Side-chain swaps in a minibinder against a Sorangium cellulosum sigma factor domain

The target was the RNA polymerase sigma factor 70 region 4 type 2 domain-containing protein from Sorangium cellulosum.

Target sequence: MSERAPGELTVEALYDAHADYVYRSLRRLGVVEANLPDALQEVFVVVHRRLGEFHAHAYVKQWLFVIALRVARNSRRTLVRRKPEREALAAGVDPDSLAAERSDGPFERAARAEEIRLFYSLLETLDDDKREVFVLAELEQMSVPEIADTLSLNVNTVYSRLRAARQAFERALSRCRAQQNMGSPR

Starting binder sequence: MRRLERALIHVLEEPLEERIDRIRAAGGGDDPETKKKVRKAVRRFLKLMKRLFDVLDEADRESR

In silico complex, binder last:
Amino acid sequence: MSERAPGELTVEALYDAHADYVYRSLRRLGVVEANLPDALQEVFVVVHRRLGEFHAHAYVKQWLFVIALRVARNSRRTLVRRKPEREALAAGVDPDSLAAERSDGPFERAARAEEIRLFYSLLETLDDDKREVFVLAELEQMSVPEIADTLSLNVNTVYSRLRAARQAFERALSRCRAQQNMGSPR
Amino acid sequence: MRRLERALIHVLEEPLEERIDRIRAAGGGDDPETKKKVRKAVRRFLKLMKRLFDVLDEADRESR
């Protein structure tokens, strides 16, 4: 049933266009696998409530990311599994299918999915605070002042935390490669 | 093998593309300031990728 005027953005349209992006963002922000379907649904519940605040010329992905961040912070505090009835909304979003958004063949899509999963495993080694600043800086390409506004931190705290986050990520990357080298003695 | 390098590229390239799209949308495309901002974004990405690949190269040397 249509409840919208022609040309107006709807929650359904935003879901169809961006659910994969939001799911990926939630995972990158540390939402555990068991909570991802419910977290995705919660993001779009918030979108529904706030759709009237959104302007068509705004950067929709950044707006969705900020909502996802708030949901992710709440989800990280909640360890109780949500009821299955909300999983239907997220059932069509497979984390591995995020690599399938590209126009690659089936073999390349499978290889890309494995590579993306490997990257996520590196992010999982970071503390929540470090992961958040790393994601905002490197994956959302935000400046330090923008990150400070988003996280309600002063700029010096963001700069220091980002430096520590980069170092932690580099250590995780080095350990991952060293582990691979031990498994390949040639 | 280059699996970890490909993982870095695949995940980090999309944010660069999105940033470039935002810069061009804000500036109208082809003006000198828009081109300068695009070049800066690309340079930042390449610097990041070089840094991460250097970490991998160092790990390889320490394993031998």

All structures and binding effects described here were computed rather than measured.

Against the target, L48F made for a better predicted binder. Leu48, in the binder's second helix, had rested against the target's Glu138, and phenylalanine kept that contact while also reaching Phe134. The larger ring probably filled space that leucine left open beside an aromatic partner. This variant became the best design so far.

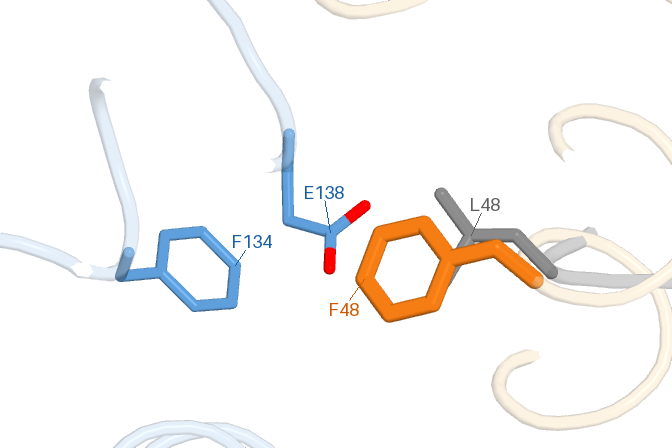
L48F beside the target's Phe134 and Glu138, with the old side chain in gray, the new one in orange and target residues in blue. Throughout, dashed lines are the polar contacts of just the one model drawn; only those that persist from model to model count as bonds in the text.

Binding was modelled for A7R+S63L, which hurt it badly. In the first helix, Arg7 retained alanine's contact with the target's Glu115 and added a salt bridge to Glu114, but the binder's neighbouring Arg6 lost its hold on Glu115. At the end of the second helix, Leu63 could not make serine's hydrogen bond to the target's Asn181. Either loss may have outweighed the new ion pair, and neither swap was kept.

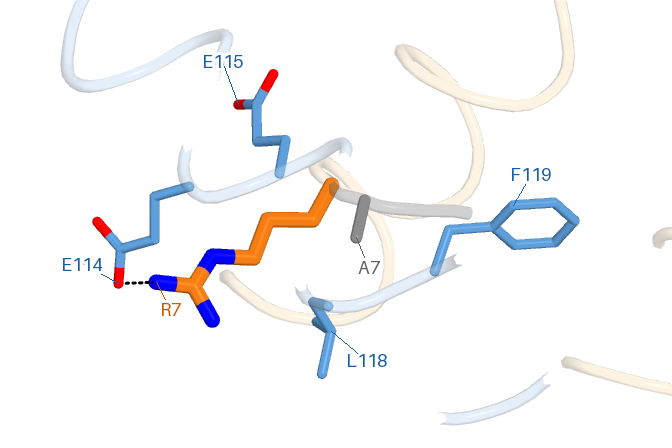
A7R with the target's Glu114, Glu115, Leu118 and Phe119.

The prediction for L4F+A7L+L8T+R64M was a large setback. No reliable bound arrangement emerged. In the first helix, Leu4 had nestled among the target's Leu118, Leu173, Cys176 and Arg177, Ala7 had touched Glu115, and Leu8 had lain against Phe119, Phe169 and Leu173. The binder's terminal Arg64 had no lasting partner. Crowding at positions 4 and 7 or lost hydrophobic surface at 8 could have been responsible, and all four swaps were dropped.

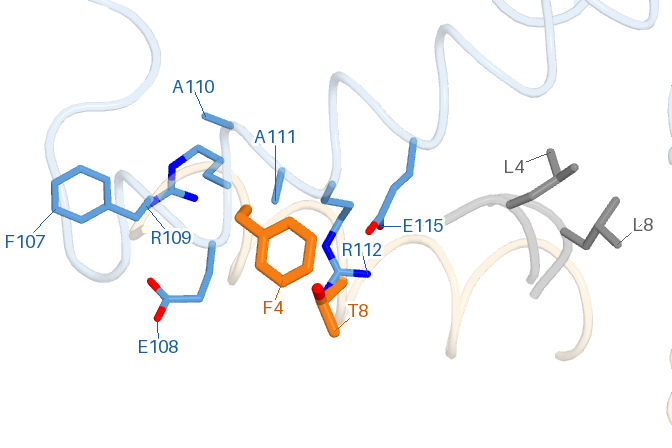
L4F and L8T superimposed on the earlier design's pose, with target residues including Arg112 and Glu115.

In silico, the affinity of E18Q+R64N was on par with the best design so far. Glu18, in the first helix, had formed a salt bridge with the target's Arg24, whereas neutral glutamine only grazed Lys61. The binder's last residue remained free of steady contacts. The salt bridge thus seemed dispensable in this setting, though the variant was not adopted.

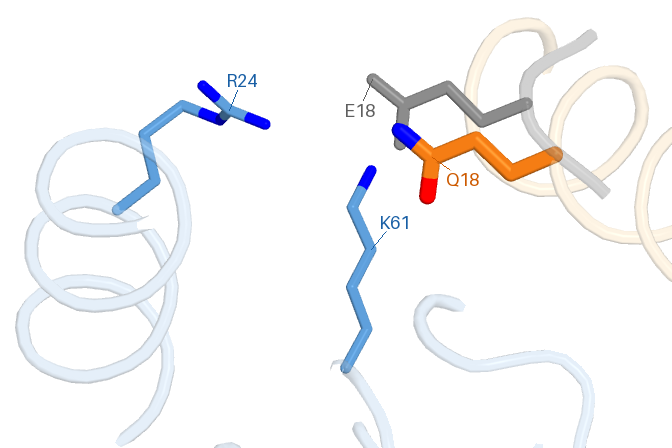
E18Q with the target's Arg24 and Lys61.

H10F+R51L made for a much worse binder in the model. Phe10, in the first helix, lay against the target's Arg112 and Ile116 but lacked histidine's hydrogen bond to Glu115. In the second helix, Leu51 scarcely reached the target's Glu170, with which arginine had formed a salt bridge. Nonpolar side chains had replaced the partners of two acidic groups, a plausible cause of the decline, and both swaps were discarded.

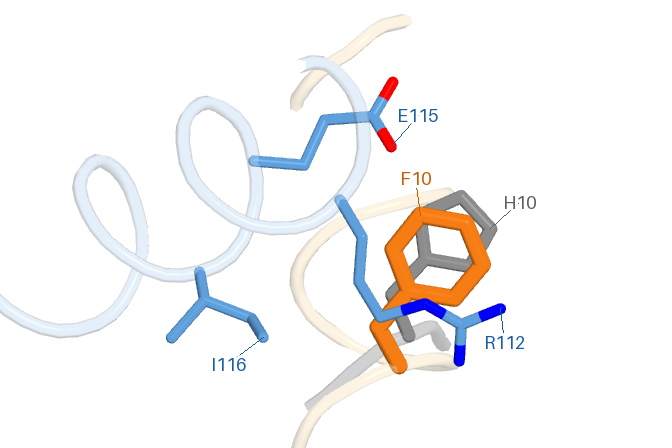
H10F with the target's Arg112, Glu115 and Ile116.

Modelling of R19L+R22D indicated that it helped binding. Both positions lay in the first helix. Leu19 leaned on the target's Gln141 as arginine had, while Asp22 had no stable partner where arginine had brushed Glu140. These contacts did not explain the gain, although shedding positive charge near the target's Lys61 may have contributed. Both swaps were carried forward.

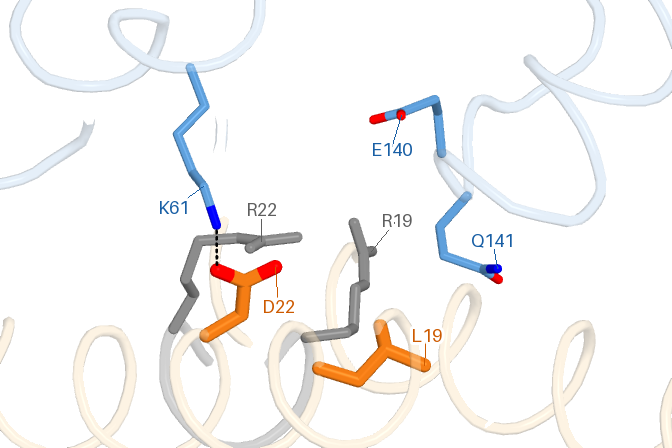
R22D and R19L with the target's Lys61, Glu140 and Gln141.

The computed result for E18D+D31A was a setback. The shorter Asp18 preserved the salt bridges that glutamate now made with the target's Arg24 and Arg28, but lost its contact with Tyr21. Binder position 31, in the loop between the helices, had no steady target contact in either form. Reduced packing or an altered loop might have been the cost, and the pair was set aside.

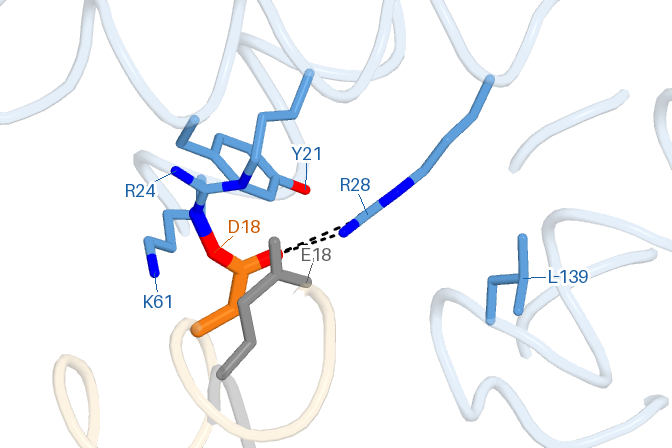
E18D with the target's Tyr21, Arg24, Arg28 and Lys61.

The predicted affinity of R2G+D57E declined relative to the best design so far. Arg2, just ahead of the first helix, had lain against the target's Arg177 despite their like charges and had hydrogen-bonded to Asn181. Glycine did neither, and its flexibility may have loosened the start of the helix. Position 57, in the second helix, stayed out of the interface, making R2G the likelier cause. Neither swap was retained.

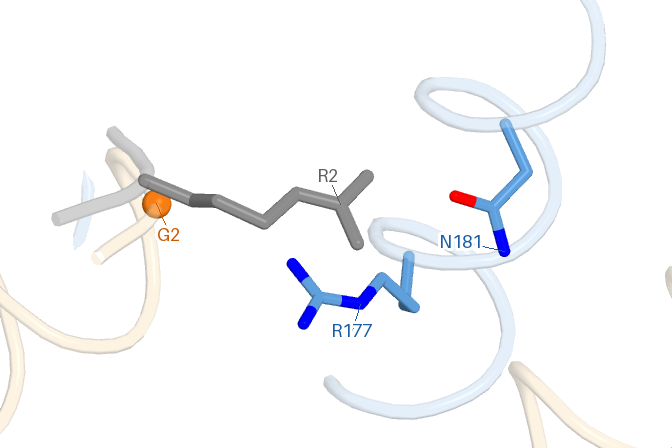
R2G with the target's Arg177 and Asn181.

E14N made for a far worse predicted binder. Glu14, in the first helix, had rested on the target's Arg24 and paired with Arg28, and with asparagine the model found no dependable pose. This lone swap suggested that the two arginines needed an acidic partner here, although asparagine's shorter reach and weaker helix propensity could also have mattered. Glutamate was kept.

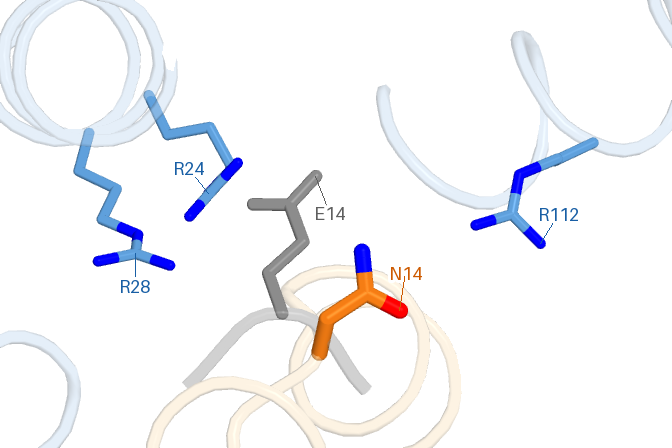
E14N superimposed on the earlier design's pose, with the target's Arg24, Arg28 and Arg112.

Binding was computed for E18D+A26V+V42R+L46E, which strengthened it. This time Asp18 kept the contact with the target's Tyr21 and bridged to Arg24 and Lys61, giving up Arg28. Val26, late in the first helix, reached the target's Tyr59, which alanine had not. Positions 42 and 46, in the second helix, made no steady target contacts, though their new opposite charges might have stabilized that helix. No single swap could be credited, particularly as E18D had also appeared in a poorer variant. All four entered the best design so far.

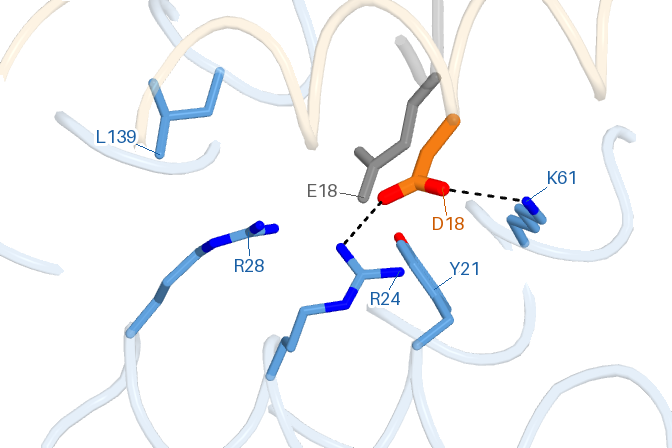
E18D with the target's Tyr21, Arg24, Arg28 and Lys61.

For D31A+A41L, the prediction was a setback. Ala41, in the second helix, had hydrogen-bonded through its backbone to the target's Gln141, and leucine replaced that bond with side-chain packing. The binder's Asp21 also lost its salt bridge to the target's Lys61, as though the added bulk had shifted the fit. Loop position 31 again had no partner, but an indirect effect could not be excluded. The variant was dropped.

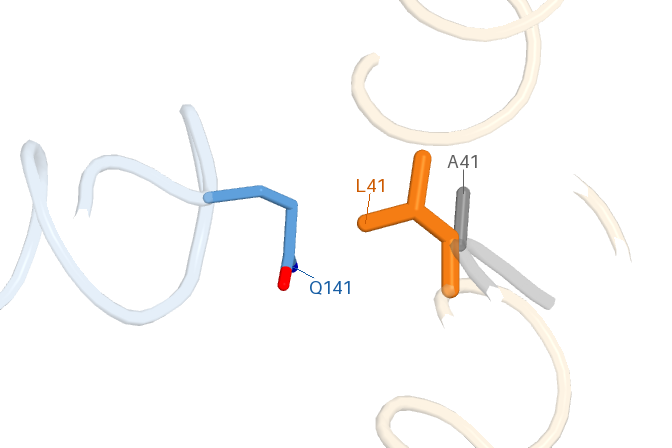
A41L with the target's Gln141.

In silico, the affinity of L4N+D22F fell far below that of the best design so far. No trustworthy complex was obtained. Asn4 put a polar amide where leucine had occupied a largely hydrophobic site. The binder's Asp22 had by now settled against the target's Tyr59 and Lys61, hydrogen-bonding to the backbone of Val60, Lys61 and Gln62, which a phenyl ring could not do. Either swap could have been disruptive, and neither was kept.

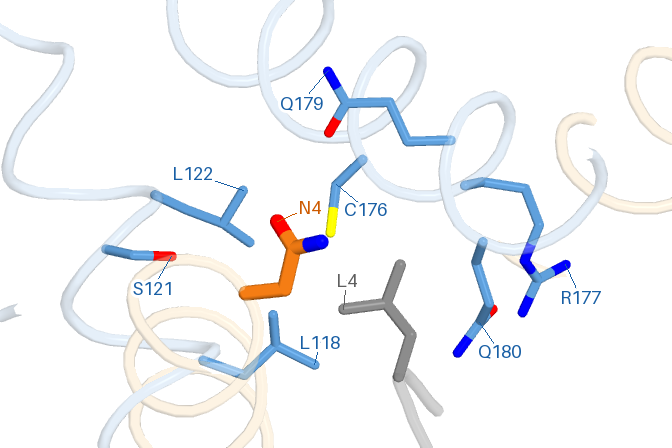
L4N superimposed on the earlier design's pose, with target residues including Leu118, Leu122, Cys176 and Arg177.

R3N+D18T made for a worse modelled binder. Early in the first helix, Asn3 exchanged arginine's packing against the target's Glu115 and Leu118 for a hydrogen bond to Gln180. Thr18 only skimmed the target's Arg24 and Lys61, losing both salt bridges. Since neutral glutamine had been tolerated there earlier, charge alone was an incomplete explanation, and threonine's branched shape or the swap at position 3 may have contributed. Both were discarded.

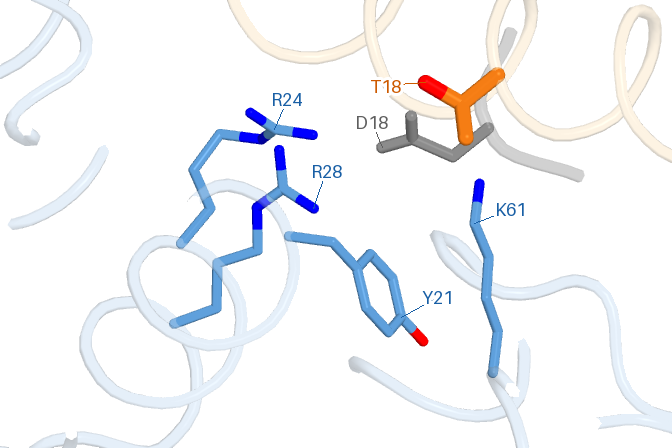
D18T with the target's Tyr21, Arg24, Arg28 and Lys61.

Binding was predicted for R51M+A59H, which weakened it greatly. Met51 still lay against the target's Glu170 but, like leucine before it, offered no salt bridge. His59, in the second helix, added the target's Ala178 to alanine's contacts with Ser174 and Arg177, while the binder's Glu5 lost its bridge to Arg177. Missing charge and crowding were both plausible causes, and the pair was not adopted.

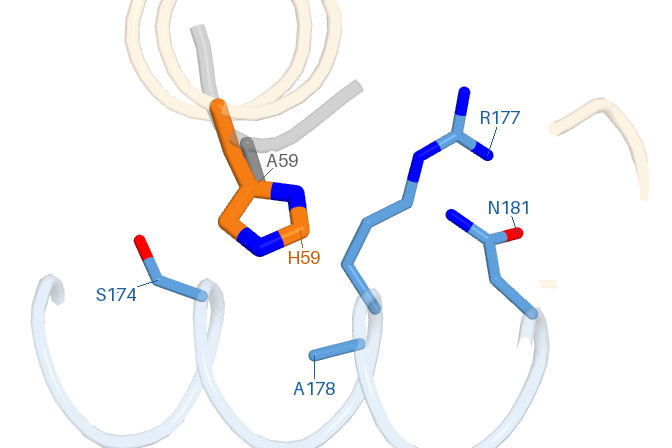
A59H with the target's Ser174, Arg177, Ala178 and Asn181.

The modelled outcome of R3H+L4T+V11D+F45L was a severe setback. The binding pose could not be established. Besides replacing the binder's Arg3 and Leu4, the variant put a charge at Val11, which had sat in the first helix against the target's Ile116, Phe119 and Tyr120. Phe45, in the second helix, had only brushed the target's Gln141. Lost hydrophobic packing at positions 4 and 11 seemed the likeliest cause, and none of the swaps was kept.

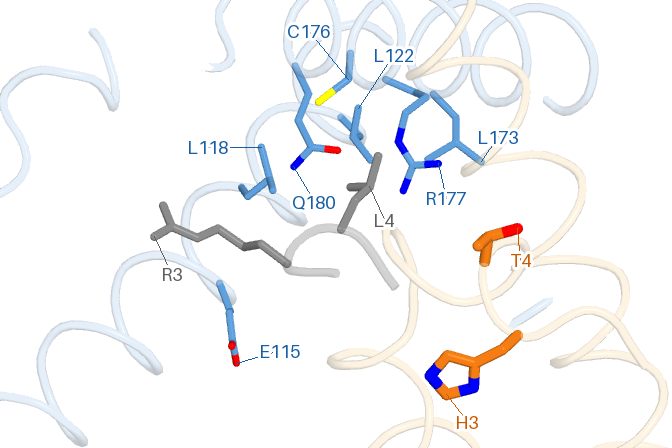
L4T and R3H superimposed on the earlier design's pose, with target residues including Glu115, Leu118, Leu173 and Arg177.

The computed affinity of A41V declined relative to the best design so far. Valine lost the backbone hydrogen bond to the target's Gln141 and hardly touched that residue, while the binder's Glu14 and Pro15 lost contact with the target's Arg28. As with leucine, a larger side chain appeared to disturb a close approach, so alanine was retained.

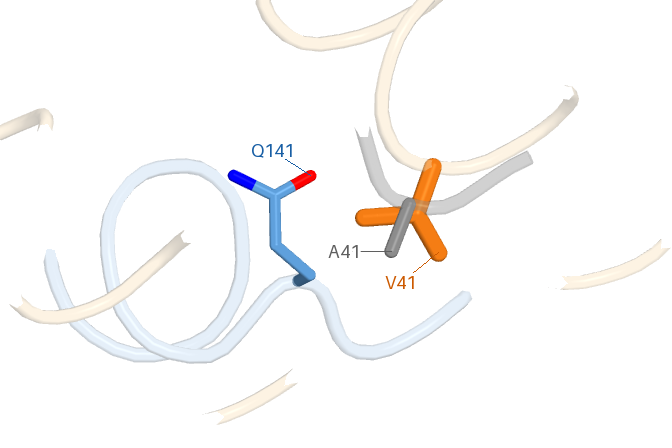
A41V with the target's Gln141.

The best design overall carried E18D+R19L+R22D+A26V+V42R+L46E+L48F. It had a confidently modelled interface and was predicted to bind far better than the starting design.

Final binder sequence: MRRLERALIHVLEEPLEDLIDDIRAVGGGDDPETKKKVRKARRRFEKFMKRLFDVLDEADRESR

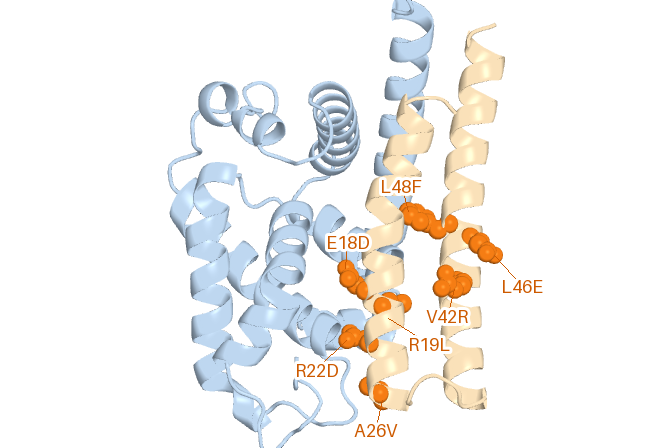
The whole final complex, with the target in pale blue, the binder in pale orange and side chains that differ from the start as orange spheres.

The predictions favored a hydrophobic face formed by the binder's Leu4, Leu8, Val11, Leu52 and Leu56 against the target's Leu118, Phe119, Leu173 and their neighbours, with an aromatic ring at binder position 48 reaching the target's Phe134. They also favored acidic side chains at binder positions 14, 18 and 22, facing the target's Arg24, Arg28 and Lys61, as well as the binder's Arg51 opposite the target's Glu170 and a small residue at binder position 41. The swaps to avoid were those neutralizing Glu14 or enlarging Ala41, both tested alone. On the less direct evidence of combined swaps, the predictions also disfavored replacing the binder's Leu4, removing the charge of its Arg51, or adding bulk at its Ala7 and Ala59.